Mutating a minibinder against histidine-tRNA ligase

Target, from a bacterial histidine-tRNA ligase: MTSIITPKILKGTRDFLPQEMAKRRYVMEKIRSVFVNFGYDTIETPAIEYAETLLGKYGEEGNKLTYSFEDNGGRKIALRYDQTVPFARLVAANSSDLPMPFKRYQIDKVWRADKPAKGRYREFVQCDIDIWQF

Starting 75-residue minibinder: EILDKVIFENPDLGVRIEVTTYREDGKIKARLDIDFTDKDLYSQFEFSHNGLSGRVSVEVTEDENGHPKVRIEAQ

The two are predicted to dock like this:
Amino acid sequence: MTSIITPKILKGTRDFLPQEMAKRRYVMEKIRSVFVNFGYDTIETPAIEYAETLLGKYGEEGNKLTYSFEDNGGRKIALRYDQTVPFARLVAANSSDLPMPFKRYQIDKVWRADKPAKGRYREFVQCDIDIWQF
Amino acid sequence: EILDKVIFENPDLGVRIEVTTYREDGKIKARLDIDFTDKDLYSQFEFSHNGLSGRVSVEVTEDENGHPKVRIEAQ
Repeated sequence: MTSIITPKILKGTRDFLPQEMAKRRYVMEKIRSVFVNFGYDTIETPAIEYAETLLGKYGEEGNKLTYSFEDNGGRKIALRYDQTVPFARLVAANSSDLPMPFKRYQIDKVWRADKPAKGRYREFVQCDIDIWQF
Repeated sequence: EILDKVIFENPDLGVRIEVTTYREDGKIKARLDIDFTDKDLYSQFEFSHNGLSGRVSVEVTEDENGHPKVRIEAQ
């Protein structure tokens, strides 16, 4: 006898079908083109960070809302809660290779272990823009 | 003070995007205004900055019909 798993989406997350993806891409492409035209560089960071990189940066409530877990090798890791802390890590790791001031944007998913409600999701796109200068 | 303005309007997608290039205090700046008439589309994004520099700002307001408006200013 084979058990059957009912397809379910995790509460607080969403599938985006082609019509909705067209809307999402339109907004993201326009935002990206504006930032690029004004001299902001595009970056991408890993969705998964070492937990110690993220935890402690968001206060007690933010730590509770960070998805953290162990990988198969026993490492403590977490999904990024925002894109600001990963940005700081990226700068710290690569500062000699970056222009300063470093103008960058990132449009990518973030994860927060919040109670789902109207307008509050566990996975969504953050459009983060900032300039790093020493 | 306004140097250029470009409007990207797509009513089928429920969004209007306005880009203004302007001069303020001798500096050239960009302003991105996004009007979401589709509130479900707006709910898919968070617009943020962490205040590392005063050369960037992000403001979110609502119009009289509860439609979100996002303003991003950058230098």

The site has two main parts. Target strand residues V125 to I129 form backbone hydrogen bonds with binder residues Q44 to S48. Alongside, a target helix presents K23, Y26, V27, K30, I31, V34, F35 and F38 to the binder's largely hydrophobic sheet face and adjoining loops. All structures and binding effects here are computed, not measured in a laboratory. Each round mutates the baseline, the best binder so far.

Round 1 tries L13P, at a loop leucine resting on target K23 and Y26. The variant should bind about as well as the baseline, which stays. Proline keeps only the K23 contact, suggesting that leucine's contact with Y26 is dispensable.

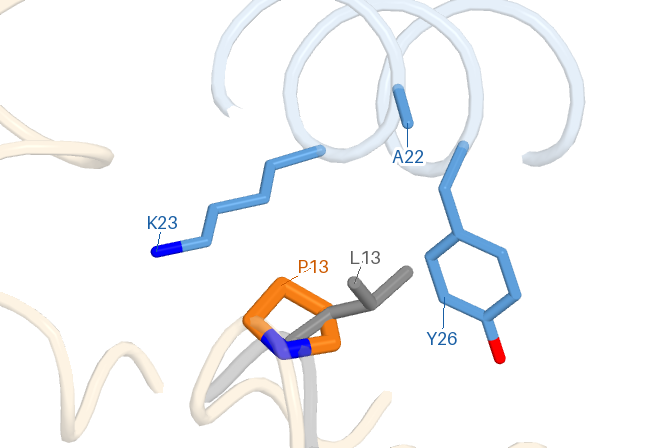
L13P beside target A22, K23 and Y26, with the old side chain gray, the new orange and target residues blue. In every panel, a dashed line is a polar contact in that particular model; the text follows the consensus of the predictions, so the two can differ.

Round 2 tries E46D. This strand glutamate forms a salt bridge with target R112, lies against F124 and hydrogen-bonds to Q126. Following the mutation, the complex shows impaired predicted binding, so it is dropped. Aspartate keeps those partners, but binder S48 loses target Q126. The shorter side chain may hold its contacts at a neighbor's expense.

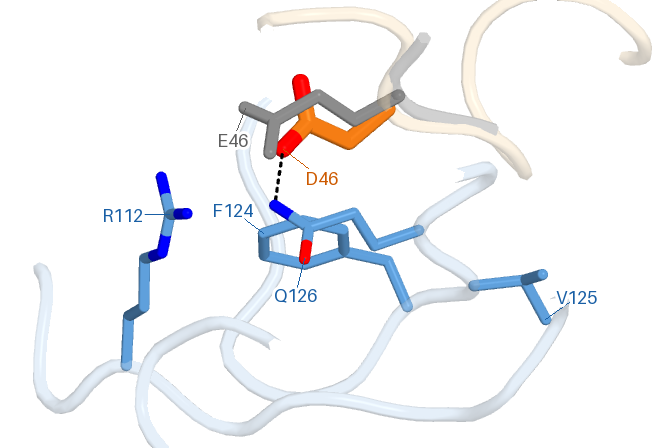
E46D with target R112, F124, V125 and Q126.

Round 3 makes S53E, where a loop serine touches target I131. This form is predicted to grip about as tightly, and the baseline stands. Glutamate finds no steady partner, so the serine's contact probably contributes little.

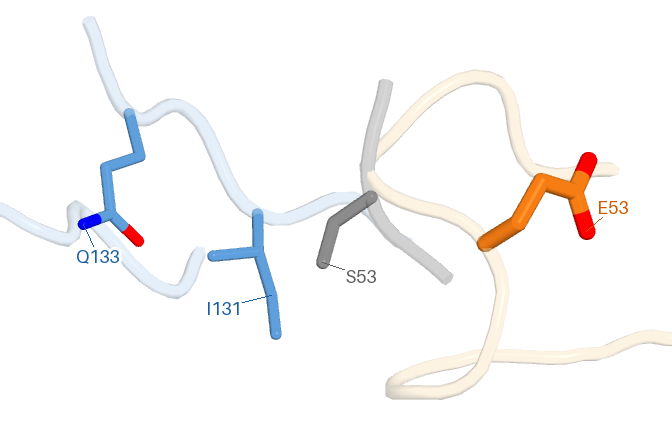
S53E with target I131 and Q133.

Round 4 makes L32I, at a strand leucine against target I31. The variant's predicted affinity increases, and it becomes the baseline. Isoleucine reaches target V34 as well as I31, while binder I17 and I28 pick up target Y26 and F38, respectively. Branching near the backbone suits strands and may seat this sheet better against the helix.

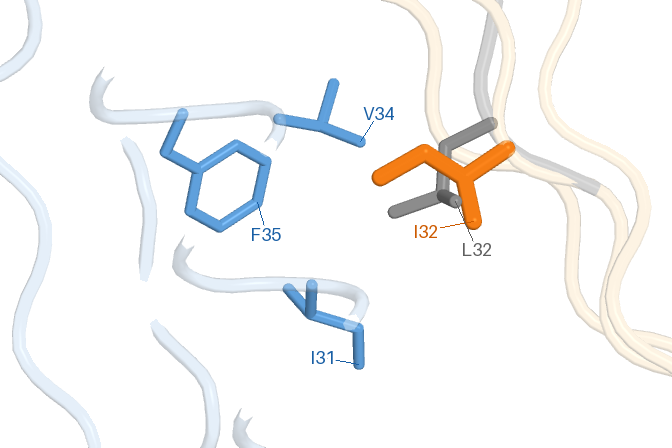
L32I with target I31, V34 and F35.

Round 5 combines F47L+S48K+I72D+Q75L. Binder F47 touches target I31 and C127, S48 hydrogen-bonds to target D128, I72 meets target F35, and Q75 makes backbone hydrogen bonds to target Y40 and K103. Grafting these onto the baseline greatly loosens its modelled grip, and none is kept. The binder shifts. Its K48 gains a salt bridge with target D82, but L47 loses target I31, and D72 and L75 disengage. Lost hydrophobic packing plausibly outweighs the new charge pair.

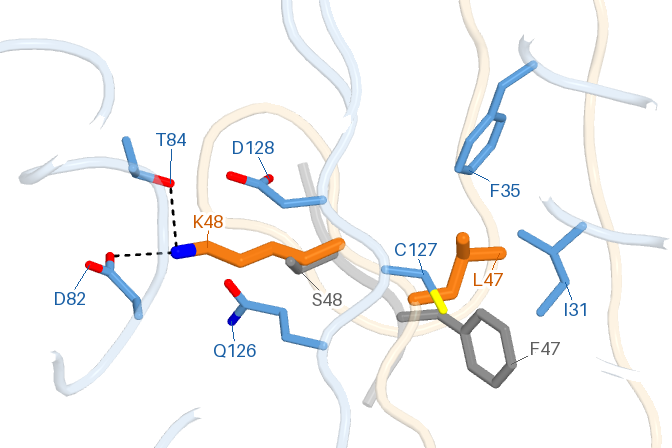
S48K and F47L with target I31, D82, T84, Q126 and C127.

Round 6 combines D12L+L41F+L52E+V56L. Binder D12 grazes target K23, L41 meets target K23 and R24, L52 lies on target F87, D130 and W132, and V56 on target Y40, I129 and I131. The variant should bind far less tightly and is discarded. F41 adds target V27 and L56 trades target Y40 for D130, while L12 and E52 lack steady partners. Glutamate probably suits the aromatic and acidic surroundings of position 52 poorly, though its effect is not isolated.

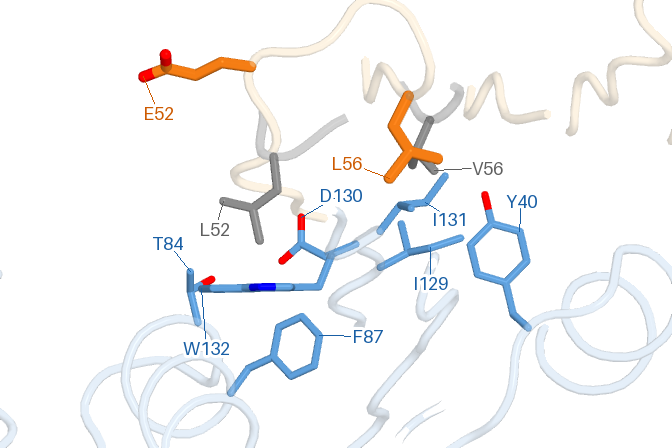
V56L and L52E with target Y40, F87, I129, D130, I131 and W132.

Round 7 tries E46Q+G51E+L52H+Q75W. Binder E46 pairs with target R112, G51 skims target D130, L52 covers target F87 and W132, and Q75 bonds to target Y40 and K103. After these mutations, computed binding is impaired, and the baseline stays. Q46 replaces the salt bridge with a hydrogen bond, E51 and H52 hold nothing steadily, and W75 only brushes target Y40. Losing both the charge pair and the leucine's packing may explain the decline.

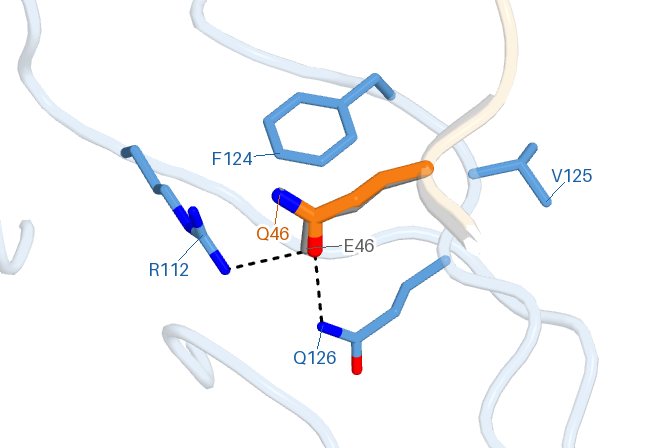
E46Q with target R112, F124, V125 and Q126.

Round 8 makes L13F, returning to the leucine on target K23 and Y26. This form is predicted to grip more tightly and becomes the baseline. Phenylalanine keeps both and adds target A22. Although proline costs little here, a broad ring apparently gains by covering more helix.

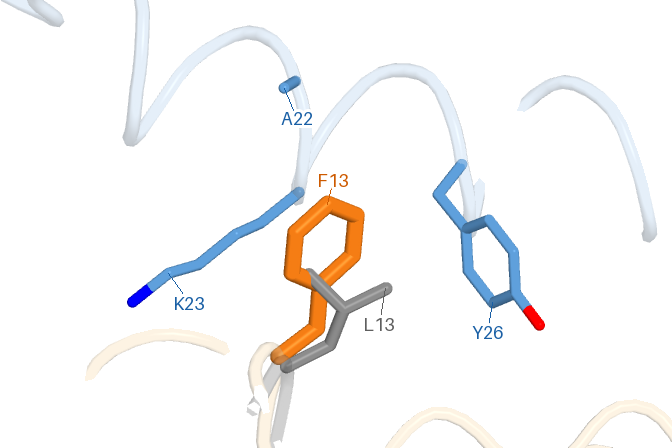
L13F with target A22, K23 and Y26.

Round 9 tries N50S, at a loop asparagine hydrogen-bonded to target T84 and, through the backbone, D130. Predicted affinity is roughly maintained, and the baseline stays. Serine still touches T84 but swaps that hydrogen bond for another to D130, while binder G51 and S53 lose backbone bonds to that aspartate. Gains and losses seem to cancel.

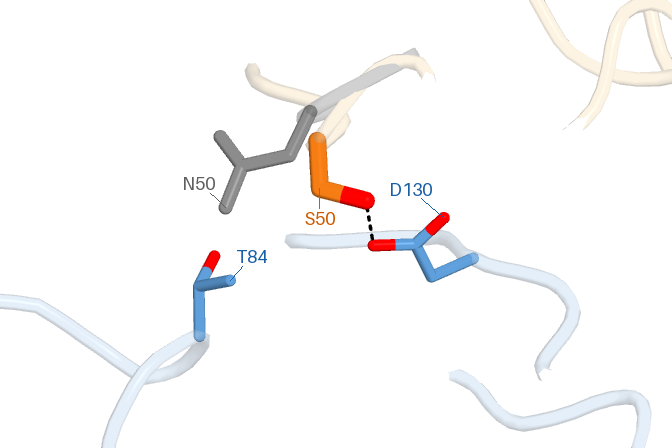
N50S with target T84 and D130.

Round 10 combines N10L+D38E+E46D+V58I. Binder N10 rests on target Y26, D38 and E46 form salt bridges with target K23 and R112, respectively, and V58 grazes target I129. Adding this set greatly loosens the predicted grip, so it is dropped. The binder shifts, positions 10, 38 and 46 lose steady contact, and I58 merely brushes target I31. Binder Q44 also loses its backbone bond to target V125, suggesting that the strand pairing is peeling apart.

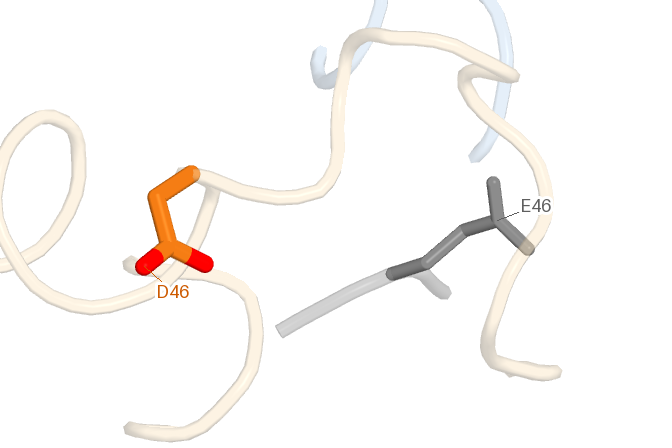
E46D, with the old binder laid onto the new pose and no target residue near enough to draw.

Round 11 makes F8Y, at a strand phenylalanine lying against target K30. The variant should bind about as well as the baseline and is not adopted. Tyrosine keeps the contact, presumably because either ring can rest along lysine's hydrocarbon stem.

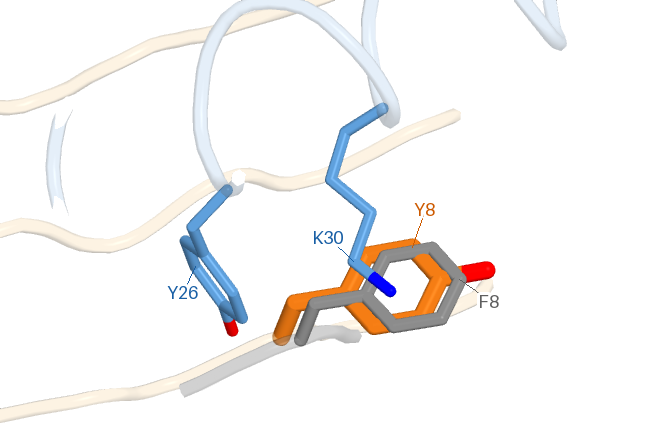
F8Y with target Y26 and K30.

Round 12 makes K29F, where a strand lysine scarcely reaches target F38. Following the mutation, modelled binding is essentially unchanged, and the baseline stays. Phenylalanine's contact is just as marginal, so this position appears peripheral.

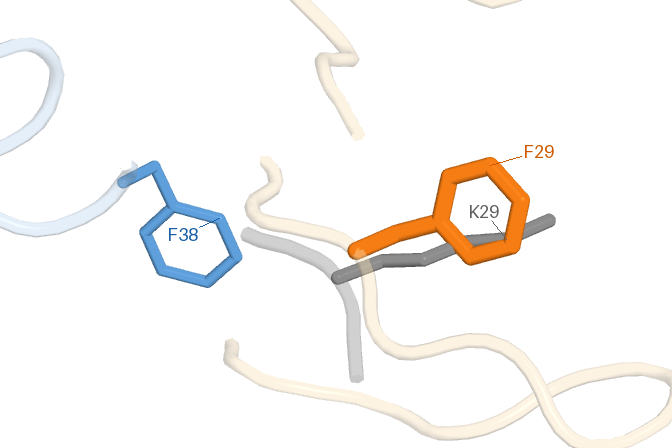
K29F with target F38.

Round 13 combines I32M+F45L+H49Q+Q75I. Binder I32 touches target I31, V34 and F35, while F45 spans target R24, V27, M28, V125 and C127. H49 skims target D128 to D130, and Q75 bonds to target Y40 and K103. This form is expected to grip far less tightly and is discarded. M32 keeps its partners and Q49 stays marginal, but L45 retains only target M28 and V125, and I75 only target K103. Removing the ring between the target's helix and strand is a plausible, unisolated cause.

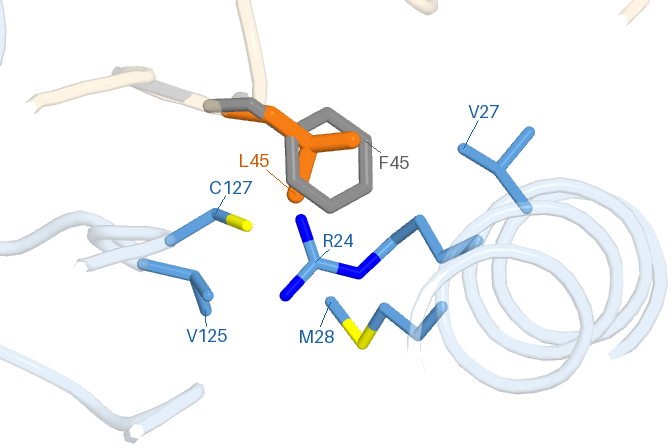
F45L with target R24, V27, M28, V125 and C127.

Round 14 tries F8R, again replacing the ring on target K30. Predicted affinity decreases, so F8 stays. Arginine puts a positive charge near that lysine. Since tyrosine is tolerated, repulsion and lost ring packing are likely reasons, although binder residues 51 to 53 also lose backbone bonds to target D130.

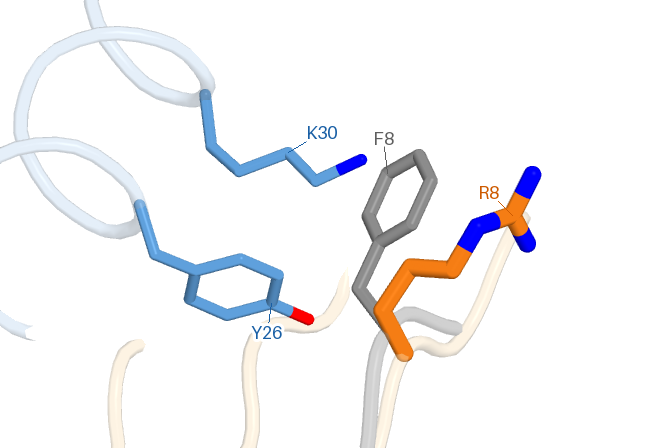
F8R with target Y26 and K30.

Round 15 makes V56I, at a strand valine against target Y40, I129 and I131. Grafting it on leaves the predicted grip about the same, and it is not kept. Isoleucine adds target D130 and binder H49 gains contacts, but binder L52 loses target F87 and a backbone bond to D130. The extra bulk seems merely to redistribute contacts.

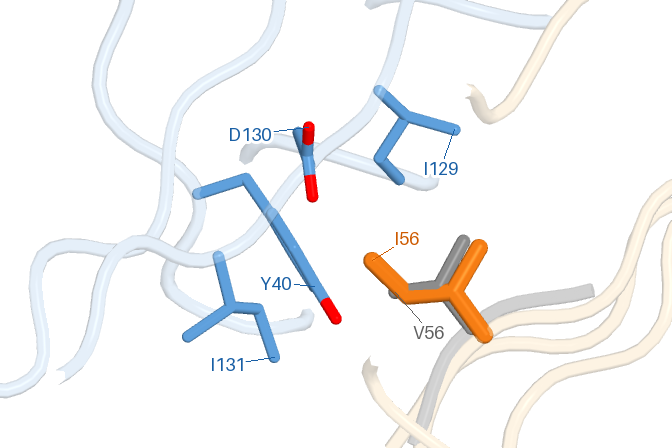
V56I with target Y40, I129, D130 and I131.

Round 16 combines H49N+N50S+R55L+A74F. Binder H49 skims target D128 to D130, N50 bonds to target T84 and D130, R55 touches target I131 near the positive K103, and A74 meets target Y40. The variant should bind more tightly and becomes the baseline. N49 remains marginal, S50 hydrogen-bonds to target T84 and D128, L55 keeps target I131 without the like-charge encounter, and F74 reaches target F35, F38, Y40 and I129. Fuller packing and relieved repulsion are plausible reasons. N50S alone was neutral, and no single mutation can take the credit.

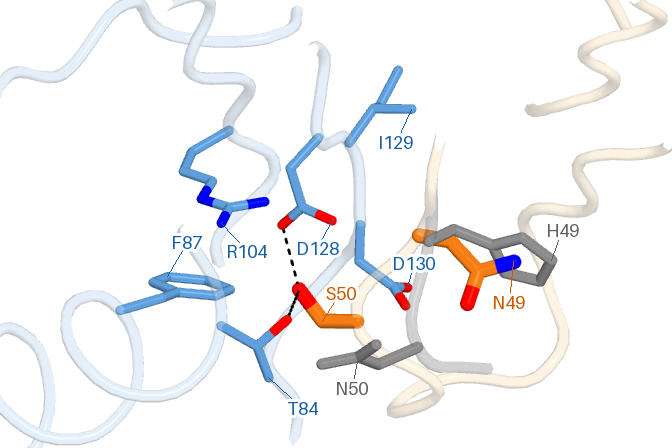
N50S and H49N with target T84, D128, I129 and D130.

Round 17 tries L52Y, at the leucine on target F87, D130 and W132. Following the mutation, the complex shows about the same predicted binding, so L52 stays. Tyrosine keeps both aromatic partners and hydrogen-bonds to target T84's backbone, while binder S50 loses its bond to T84, perhaps an even trade.

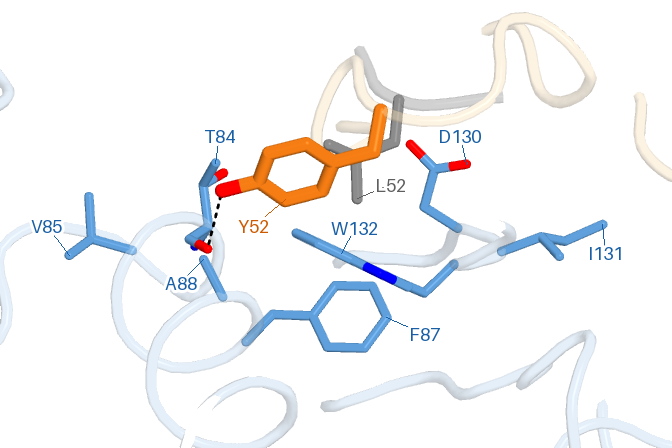
L52Y with target T84, F87, D130 and W132.

The best design carries L13F+L32I+H49N+N50S+R55L+A74F. It is predicted to bind far better than the start, with a confidently modelled interface.

Final sequence: EILDKVIFENPDFGVRIEVTTYREDGKIKARIDIDFTDKDLYSQFEFSNSGLSGLVSVEVTEDENGHPKVRIEFQ

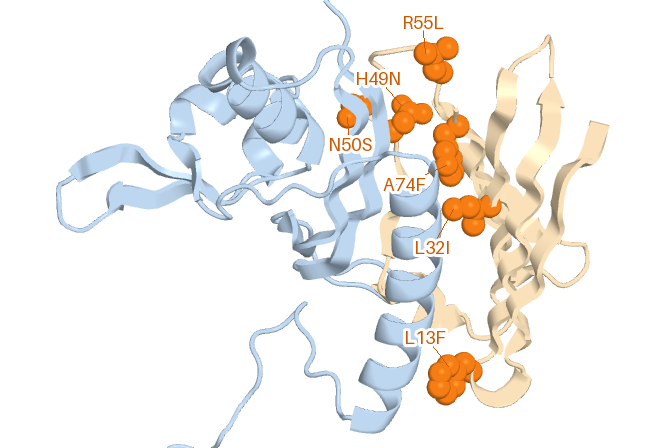
The final complex, with the target pale blue, the binder pale orange and side chains that differ from the start as orange spheres.

The predictions favor a binder whose residues 44 to 48 pair with the target strand, with glutamate at 46 facing target R112. Against the target helix, they favor isoleucine at binder position 32, phenylalanine at 13 and an uncharged aromatic ring at 8. At binder position 52, leucine or tyrosine suits target F87 and W132. Evidence from combined mutations, which is less certain, supports phenylalanines at binder positions 45, 47 and 74, and hydrophobic side chains at 55 and 72.

The predictions disfavor shortening binder E46 or placing positive charge beside target K30. More tentatively, they argue against positive charge near target K103, acids at binder positions 52 and 72, and smaller side chains in place of the rings at 45 and 47.